# Designing a nanobody against enamine/imine deaminase

Target, enamine/imine deaminase: MTVTHHDSNARMSQITVHNGTVYLAGQVPSDPSADMRGQTEQVLARIDDLLARAGTSKAQLIAAQIWVTSMAEFDQMNAAWDSWVVPGRPPVRAAVEAKLAKPEWKVEIMVTAALPEG

Starting nanobody, numbered sequentially rather than by an antibody scheme: EVQVVESGGGLVQPGGSLRLSCAASGFTVPFSKLVVGWYRQAPGNQHERVAIILPIGITVYPDSVKGRFTISRDNAKNTGYLQMNSLKSEDTAVYYCAAIEPGPGLTYYWGQGTQVTVSS

The predicted pose of the binder on its target:
Amino acid sequence: MTVTHHDSNARMSQITVHNGTVYLAGQVPSDPSADMRGQTEQVLARIDDLLARAGTSKAQLIAAQIWVTSMAEFDQMNAAWDSWVVPGRPPVRAAVEAKLAKPEWKVEIMVTAALPEG
Amino acid sequence: EVQVVESGGGLVQPGGSLRLSCAASGFTVPFSKLVVGWYRQAPGNQHERVAIILPIGITVYPDSVKGRFTISRDNAKNTGYLQMNSLKSEDTAVYYCAAIEPGPGLTYYWGQGTQVTVSS
Repeated sequence: MTVTHHDSNARMSQITVHNGTVYLAGQVPSDPSADMRGQTEQVLARIDDLLARAGTSKAQLIAAQIWVTSMAEFDQMNAAWDSWVVPGRPPVRAAVEAKLAKPEWKVEIMVTAALPEG
Repeated sequence: EVQVVESGGGLVQPGGSLRLSCAASGFTVPFSKLVVGWYRQAPGNQHERVAIILPIGITVYPDSVKGRFTISRDNAKNTGYLQMNSLKSEDTAVYYCAAIEPGPGLTYYWGQGTQVTVSS
């Protein structure tokens, strides 16, 4: 059972694959001047890109961990999430408050997904 | 029209080799962005994924075929391949190619299947 890595530097990989499961690194917004909804949309778009590069999609999501910096903005995050998630195929999800590595980031999301099973 | 067509199946002795081909056409996205997968089904069994190759080049195999089967692709020819070596009677099945388009969802395009029979 071999772990494979893609888009790596000395510290981390953006994609790993093991036993038919794709793991993405936590994604953060590229333009943190946006509000919570906009930052969440950026993060979800980046997740779409990485999943497609890995050969899968959000229809195959297994799990999502969401960190937000303020629960007061939770509904804004969910507005972006609910518009993005595939009806009938939501992953297991936890969303919690935490400080993130940069103060301007409002949201970070880390997902796992299955490879296409047929 | 999107088409996926397998070829290369047949009858082979135990220990022999076969190479299956999977020709894809009619997609609006480049073949290099598709996933290619090989699946098999023997009578009375559920289908089994035996190889998958991702757009980023990563390949995945179950333990039952690892070391014996090799998936590859030629993006210039829009074709995927499954090299099957050291074939065993247990490998007897209909083999199906899928070209899989990632996107908001996954869209599977299946071939019609090609029979592989391993017997003495």

Every structure and outcome here is a computational prediction, and no binding has been measured.

## CDR3 and the target's C-terminal tail

What happens when the binder's CDR3 takes the edit tyrosine 108 to lysine?

Predicted binding is weaker. In the parent, meaning the best design so far, Tyr108 rests against target Pro116 and Gly118 and hydrogen-bonds to the backbone of Glu117 and Gly118. The variant cannot be placed reliably on the target, so it is only an inference that a flexible, charged chain is a poor substitute for the ring.

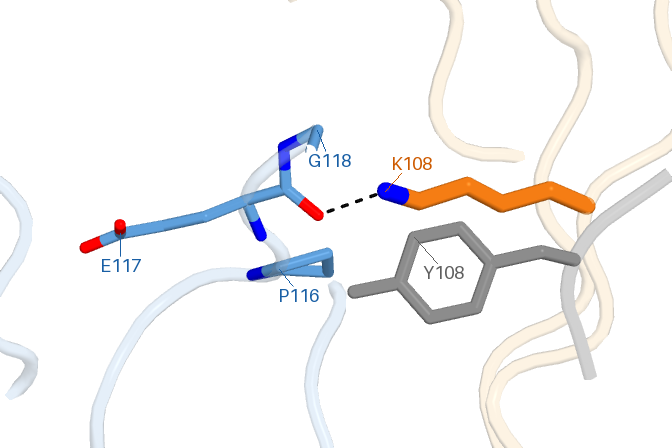
Tyrosine 108 to lysine, with the old side chain gray, the new one orange, and target Pro116, Glu117 and Gly118 blue. Only one of the repeated predictions is pictured each time, with dashes for its possible hydrogen bonds; the text goes by what most predictions agree on, which may be fewer bonds.

How does tyrosine 108 to proline compare with the parent?

It underperforms in silico, and its position on the target is uncertain. Proline has neither tyrosine's reach nor its hydroxyl, and it may also distort the binder's backbone.

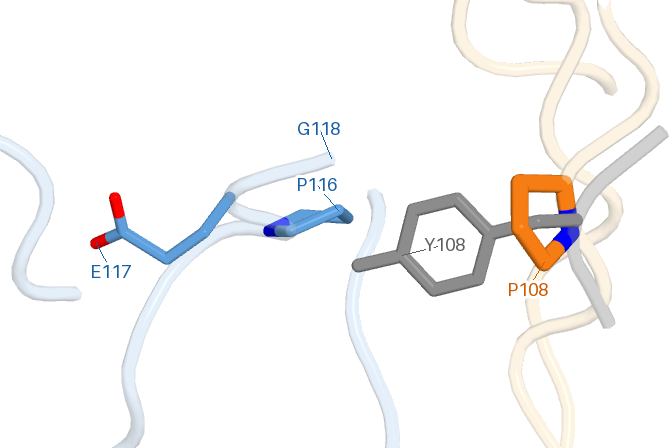
Tyrosine 108 to proline, beside target Pro116, Glu117 and Gly118.

And tyrosine 108 to leucine?

Predicted binding is again weaker, so Tyr108 stays. No dependable complex emerges, but leucine's side chain cannot form hydrogen bonds, which suggests that hydrophobic bulk alone does not satisfy the tail's exposed backbone.

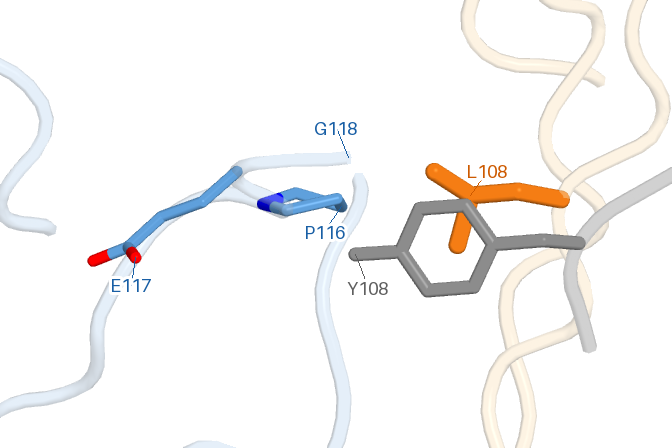
Tyrosine 108 to leucine, beside target Pro116, Glu117 and Gly118.

## CDR2 and CDR3 around target Leu115 and Ala59

What does leucine 54 to arginine do in the binder's CDR2?

The variant underperforms the parent in silico. Leu54 lies against target Leu115, a nonpolar partner that probably suits a long, charged side chain poorly. The variant has no trustworthy structure to confirm this.

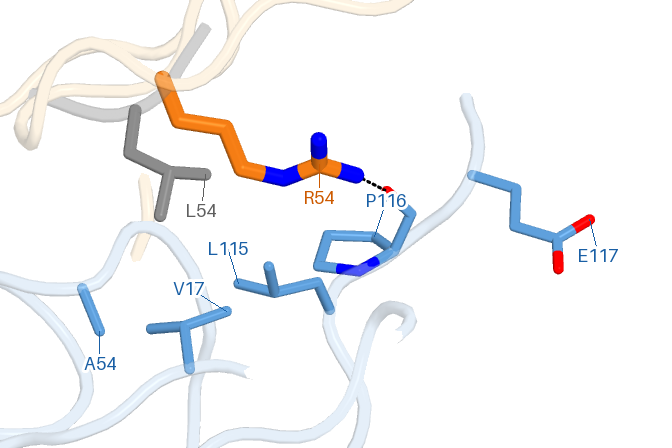
Leucine 54 to arginine, near target Val17, Ala54 and Leu115.

What follows from glycine 105 to glutamate in CDR3?

Predicted binding is stronger, and this variant becomes the parent. Gly105 only grazes target Ser57 and Ala59, whereas Glu105 settles against Ala59, and the binder's neighboring Pro104 gains a backbone hydrogen bond to Ser57. Replacing flexible glycine may help to steady the loop.

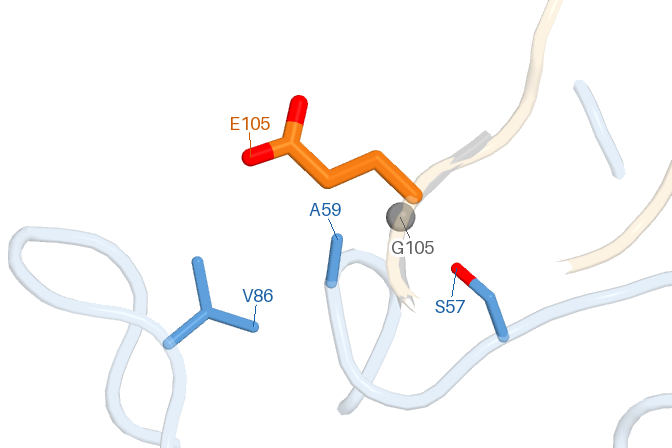
Glycine 105 to glutamate, with target Ser57, Ala59 and Val86.

With Glu105 in place, how does leucine 54 to phenylalanine fare?

Predicted binding is much weaker. In this parent Leu54 touches target Ala54 and Leu115, while the variant finds no reliable docking position. A rigid aromatic ring may be too large for the space.

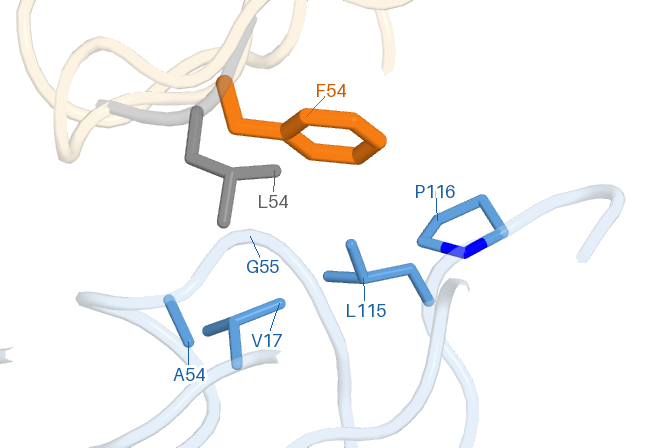
Leucine 54 to phenylalanine, near target Val17, Ala54 and Leu115.

What about leucine 54 to glycine?

It outperforms the parent by a wide margin in silico and is carried forward. Gly54 makes no lasting contact itself, but its neighbors rearrange. Binder Ile52 moves from target Pro116 to Leu115, Ile58 trades target Thr4 for His6 and Ala54, and Pro102 leaves target Gly55. Taken with the arginine and phenylalanine results, this suggests that bulk at position 54 keeps CDR2 from seating well.

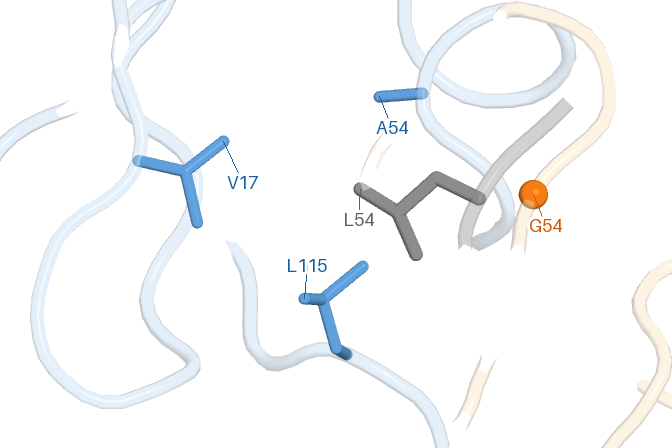
Leucine 54 to glycine, near target Val17, Ala54 and Leu115.

Does the charge reversal of glutamate 105 to lysine matter?

Predicted binding is about the same, and Glu105 stays. Glutamate now lies against target Ala59 and Val86, while lysine merely brushes Ser57 and Ala59. Neither the negative charge nor that packing appears essential.

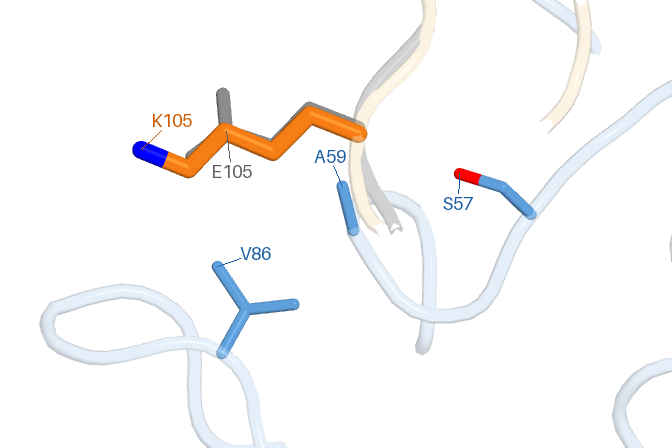
Glutamate 105 to lysine, with target Ser57, Ala59 and Val86.

What is the effect of isoleucine 100 to leucine in CDR3?

The variant matches the parent in silico and is not kept. Both isomers offer a nonpolar surface to target Pro116. Elsewhere, binder Ile58 gains target Leu115, while Tyr39, Val60 and Pro102 lose target Glu117, Gly20 and Ala52 respectively, with no evident net effect.

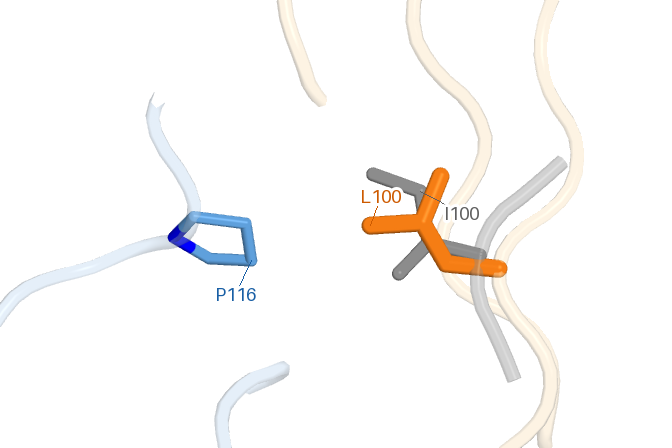
Isoleucine 100 to leucine, beside target Pro116.

How does the binder respond to glutamate 105 to tyrosine?

Predicted binding hardly changes, so the parent stands. Tyrosine keeps the contact with target Val86 but loses Ala59. Since acidic, basic and aromatic residues perform alike, the earlier gain here may come simply from replacing glycine.

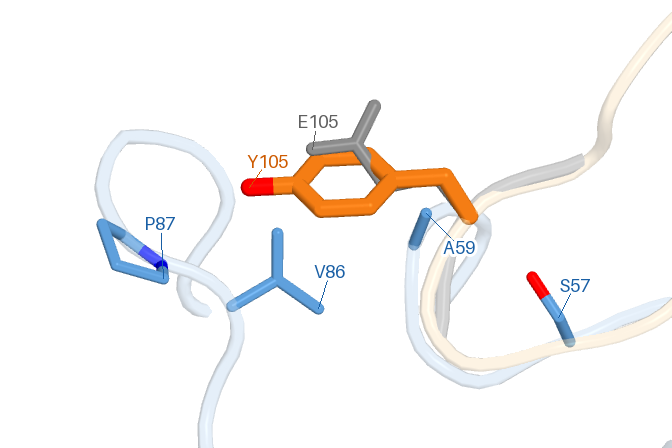
Glutamate 105 to tyrosine, with target Ser57, Ala59, Val86 and Pro87.

## CDR2 at target His6 and Arg53

What comes of isoleucine 56 to glutamate in the binder?

Predicted binding is far weaker. Ile56 lies against both His6, on a target strand, and Arg53, on a helix. Glutamate forms a salt bridge with Arg53 but gives up His6, and binder Ile52 and Val60 lose target Leu115 and Gly20. A new hydrogen bond from binder Tyr39 to the backbone of target Pro116 and a contact from Asp63 to target Met1 do not compensate.

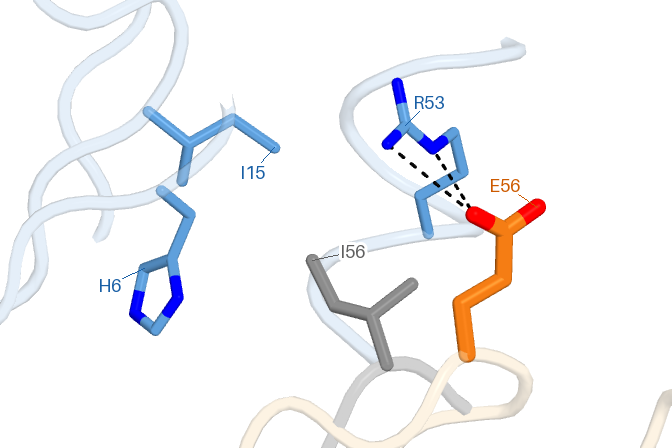
Isoleucine 56 to glutamate, with target His6, Ile15 and Arg53.

What if the edit is isoleucine 56 to glutamine?

This variant also underperforms badly in silico, and Ile56 stays. Glutamine touches target Arg53 but not His6, with the same losses at Ile52 and Val60 and the same gain at Tyr39. Because glutamine is neutral, the likely problem in both variants is the loss of branched, nonpolar packing.

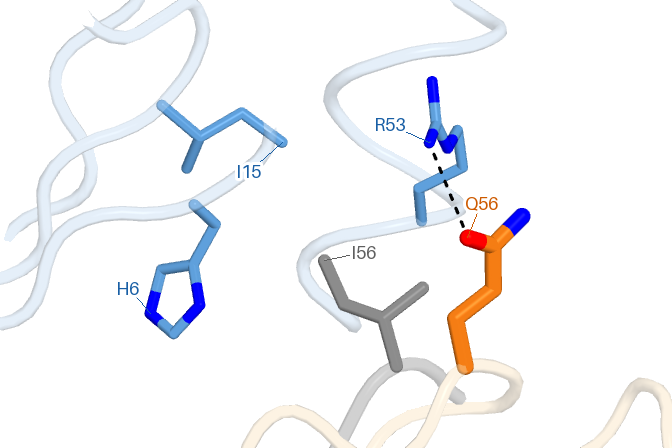
Isoleucine 56 to glutamine, with target His6, Ile15 and Arg53.

## CDR3 along the target's 55–60 loop

How does leucine 106 to phenylalanine affect the binder?

It makes predicted binding much weaker. Leu106 bridges the target's loop, at Thr56, Ser57 and Gln60, and its tail, at Pro116. Phenylalanine exchanges Ser57 for Leu115, while binder Pro102 loses target Ala52 and Glu105 loses Ala59 and Val86. The ring probably displaces CDR3, at a cost that a new hydrogen bond from binder Lys66 to target Thr2 cannot cover.

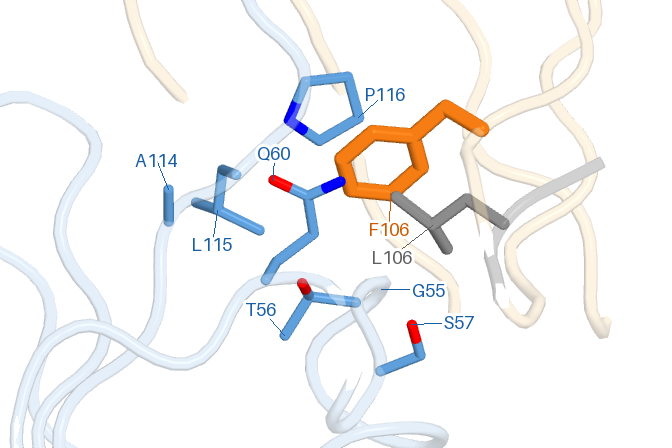
Leucine 106 to phenylalanine, among target Thr56, Ser57, Gln60, Leu115 and Pro116.

What does proline 104 to alanine do?

It leaves predicted binding about level and is not adopted. Binder Pro104 shares a backbone-to-backbone hydrogen bond with target Ala59, whereas alanine only skims Ser57, Lys58, Ala59 and Val86. The contacts do not explain why this looser fit costs so little.

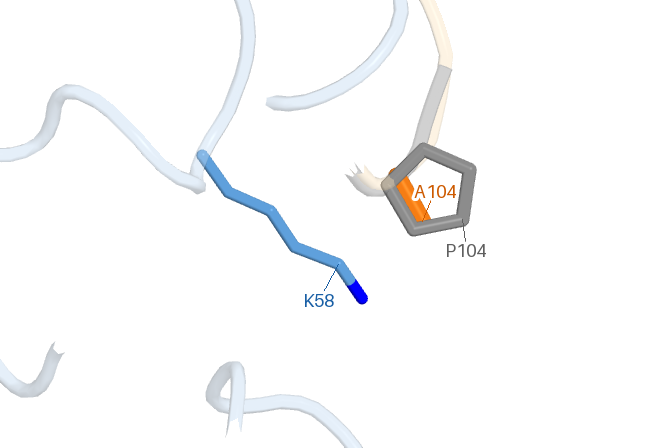
Proline 104 to alanine, near target Lys58.

And proline 104 to aspartate?

The variant ties with the parent in silico, so Pro104 remains. Aspartate keeps the backbone bond to target Ala59 and adds packing and a salt bridge with Lys58. The cost of stripping water from the charges may cancel the benefit of pairing them.

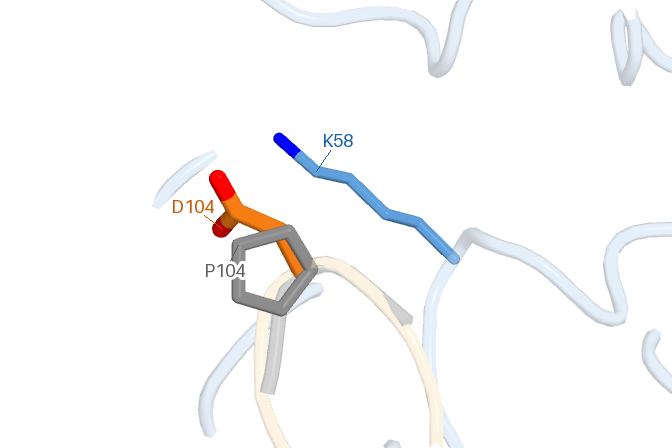
Proline 104 to aspartate, near target Lys58.

## CDR1

What happens with valine 29 to alanine in the binder?

Predicted binding is essentially unchanged, and the edit is left behind. Neither residue holds a consistent contact with the target, which probably explains why trimming the side chain matters little.

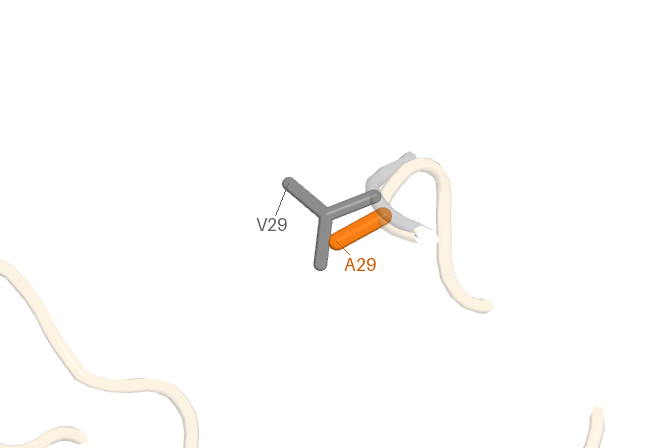
Valine 29 to alanine, with no target residue near enough to draw.

## CDR3 at the target's tail and helix end

On the current parent, how does tyrosine 108 to glutamine fare?

Predicted binding is far weaker. Tyr108 hydrogen-bonds to the backbone of target Glu117 and Gly118 and leans on Gly118, while glutamine scarcely reaches Pro116 and Gly118. Binder Glu105 also loses target Ala59 and Val86, and Leu106 loses Ser57, although Ile52 gains target Pro116 and Asp63 gains Met1. Polarity alone seems insufficient, so the tail probably favors ring and hydroxyl together.

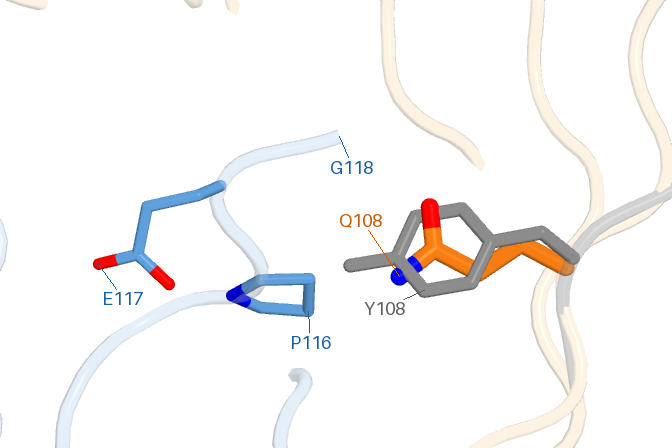
Tyrosine 108 to glutamine, beside target Pro116, Glu117 and Gly118.

What is the result of proline 102 to threonine?

The variant outperforms the parent in silico and replaces it. Pro102 touches Ala52 on the target's helix, whereas threonine lies against Gly55 and Thr56 just beyond it. Binder Leu106 loses target Ser57. Removing proline's backbone constraint may let CDR3 follow the target's loop more closely.

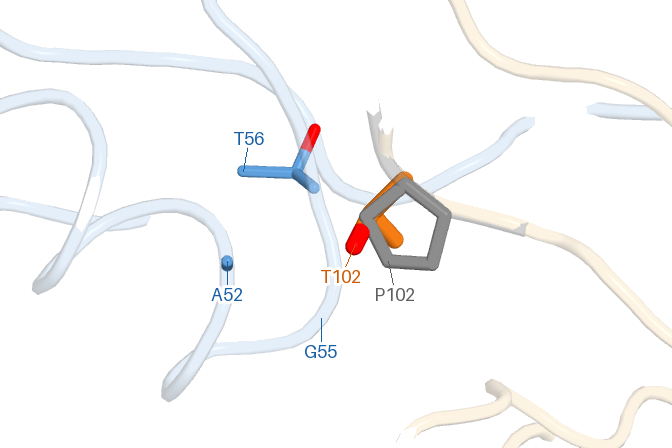
Proline 102 to threonine, with target Ala52, Gly55 and Thr56.

## CDR2 at target Gly20 and Leu115

What does valine 60 to leucine do for the binder?

Predicted binding is stronger, and the edit is kept. Both residues contact target Gly20 and Leu115. Binder Pro55 gains target Gly55, while Tyr39, Tyr108 and Trp110 lose packing against target Glu117, Pro116 and Gly118 respectively. The longer side chain may fill the space better, but the contacts alone do not explain the gain.

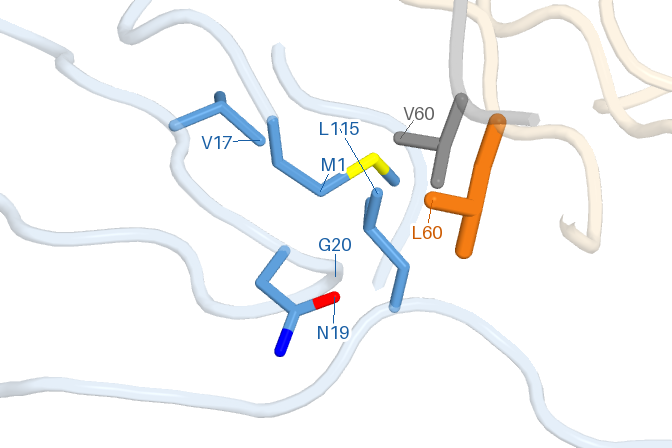
Valine 60 to leucine, near target Val17, Asn19, Gly20 and Leu115.

## The whole interface

The best design combines leucine 54 to glycine, valine 60 to leucine, proline 102 to threonine and glycine 105 to glutamate. It far outperforms the starting nanobody in silico, and its interface is predicted with confidence.

Final nanobody: EVQVVESGGGLVQPGGSLRLSCAASGFTVPFSKLVVGWYRQAPGNQHERVAIIGPIGITLYPDSVKGRFTISRDNAKNTGYLQMNSLKSEDTAVYYCAAIETGPELTYYWGQGTQVTVSS

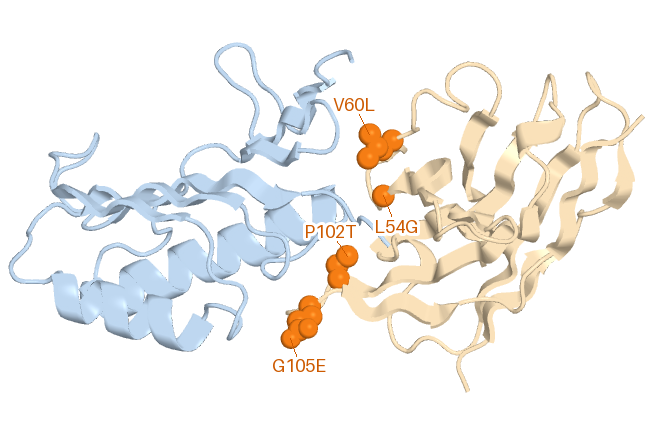
The final complex, with the target pale blue, the binder pale orange and the side chains that differ from the start as orange spheres.

The predictions favor a binder that holds the target's tail and the neighboring helix and loop through close packing and hydrogen bonds to backbone. The most demanding binder positions tested are Tyr108, with its ring and hydroxyl at the tail, Leu106, with an aliphatic chain between loop and tail, and Ile56, with a nonpolar branch against target His6 and Arg53.

They also favor glycine at binder position 54, leucine at 60 and threonine at 102. Position 100 accepts isoleucine or leucine, 104 tolerates alanine or aspartate, and 105 does about equally well with glutamate, lysine or tyrosine.

The changes to avoid are bulk at 54, phenylalanine at 106, polar residues at 56 and replacement of Tyr108. Neither new salt bridge, to target Arg53 or Lys58, comes with stronger predicted binding, so fit appears to matter more on this surface than charge pairing.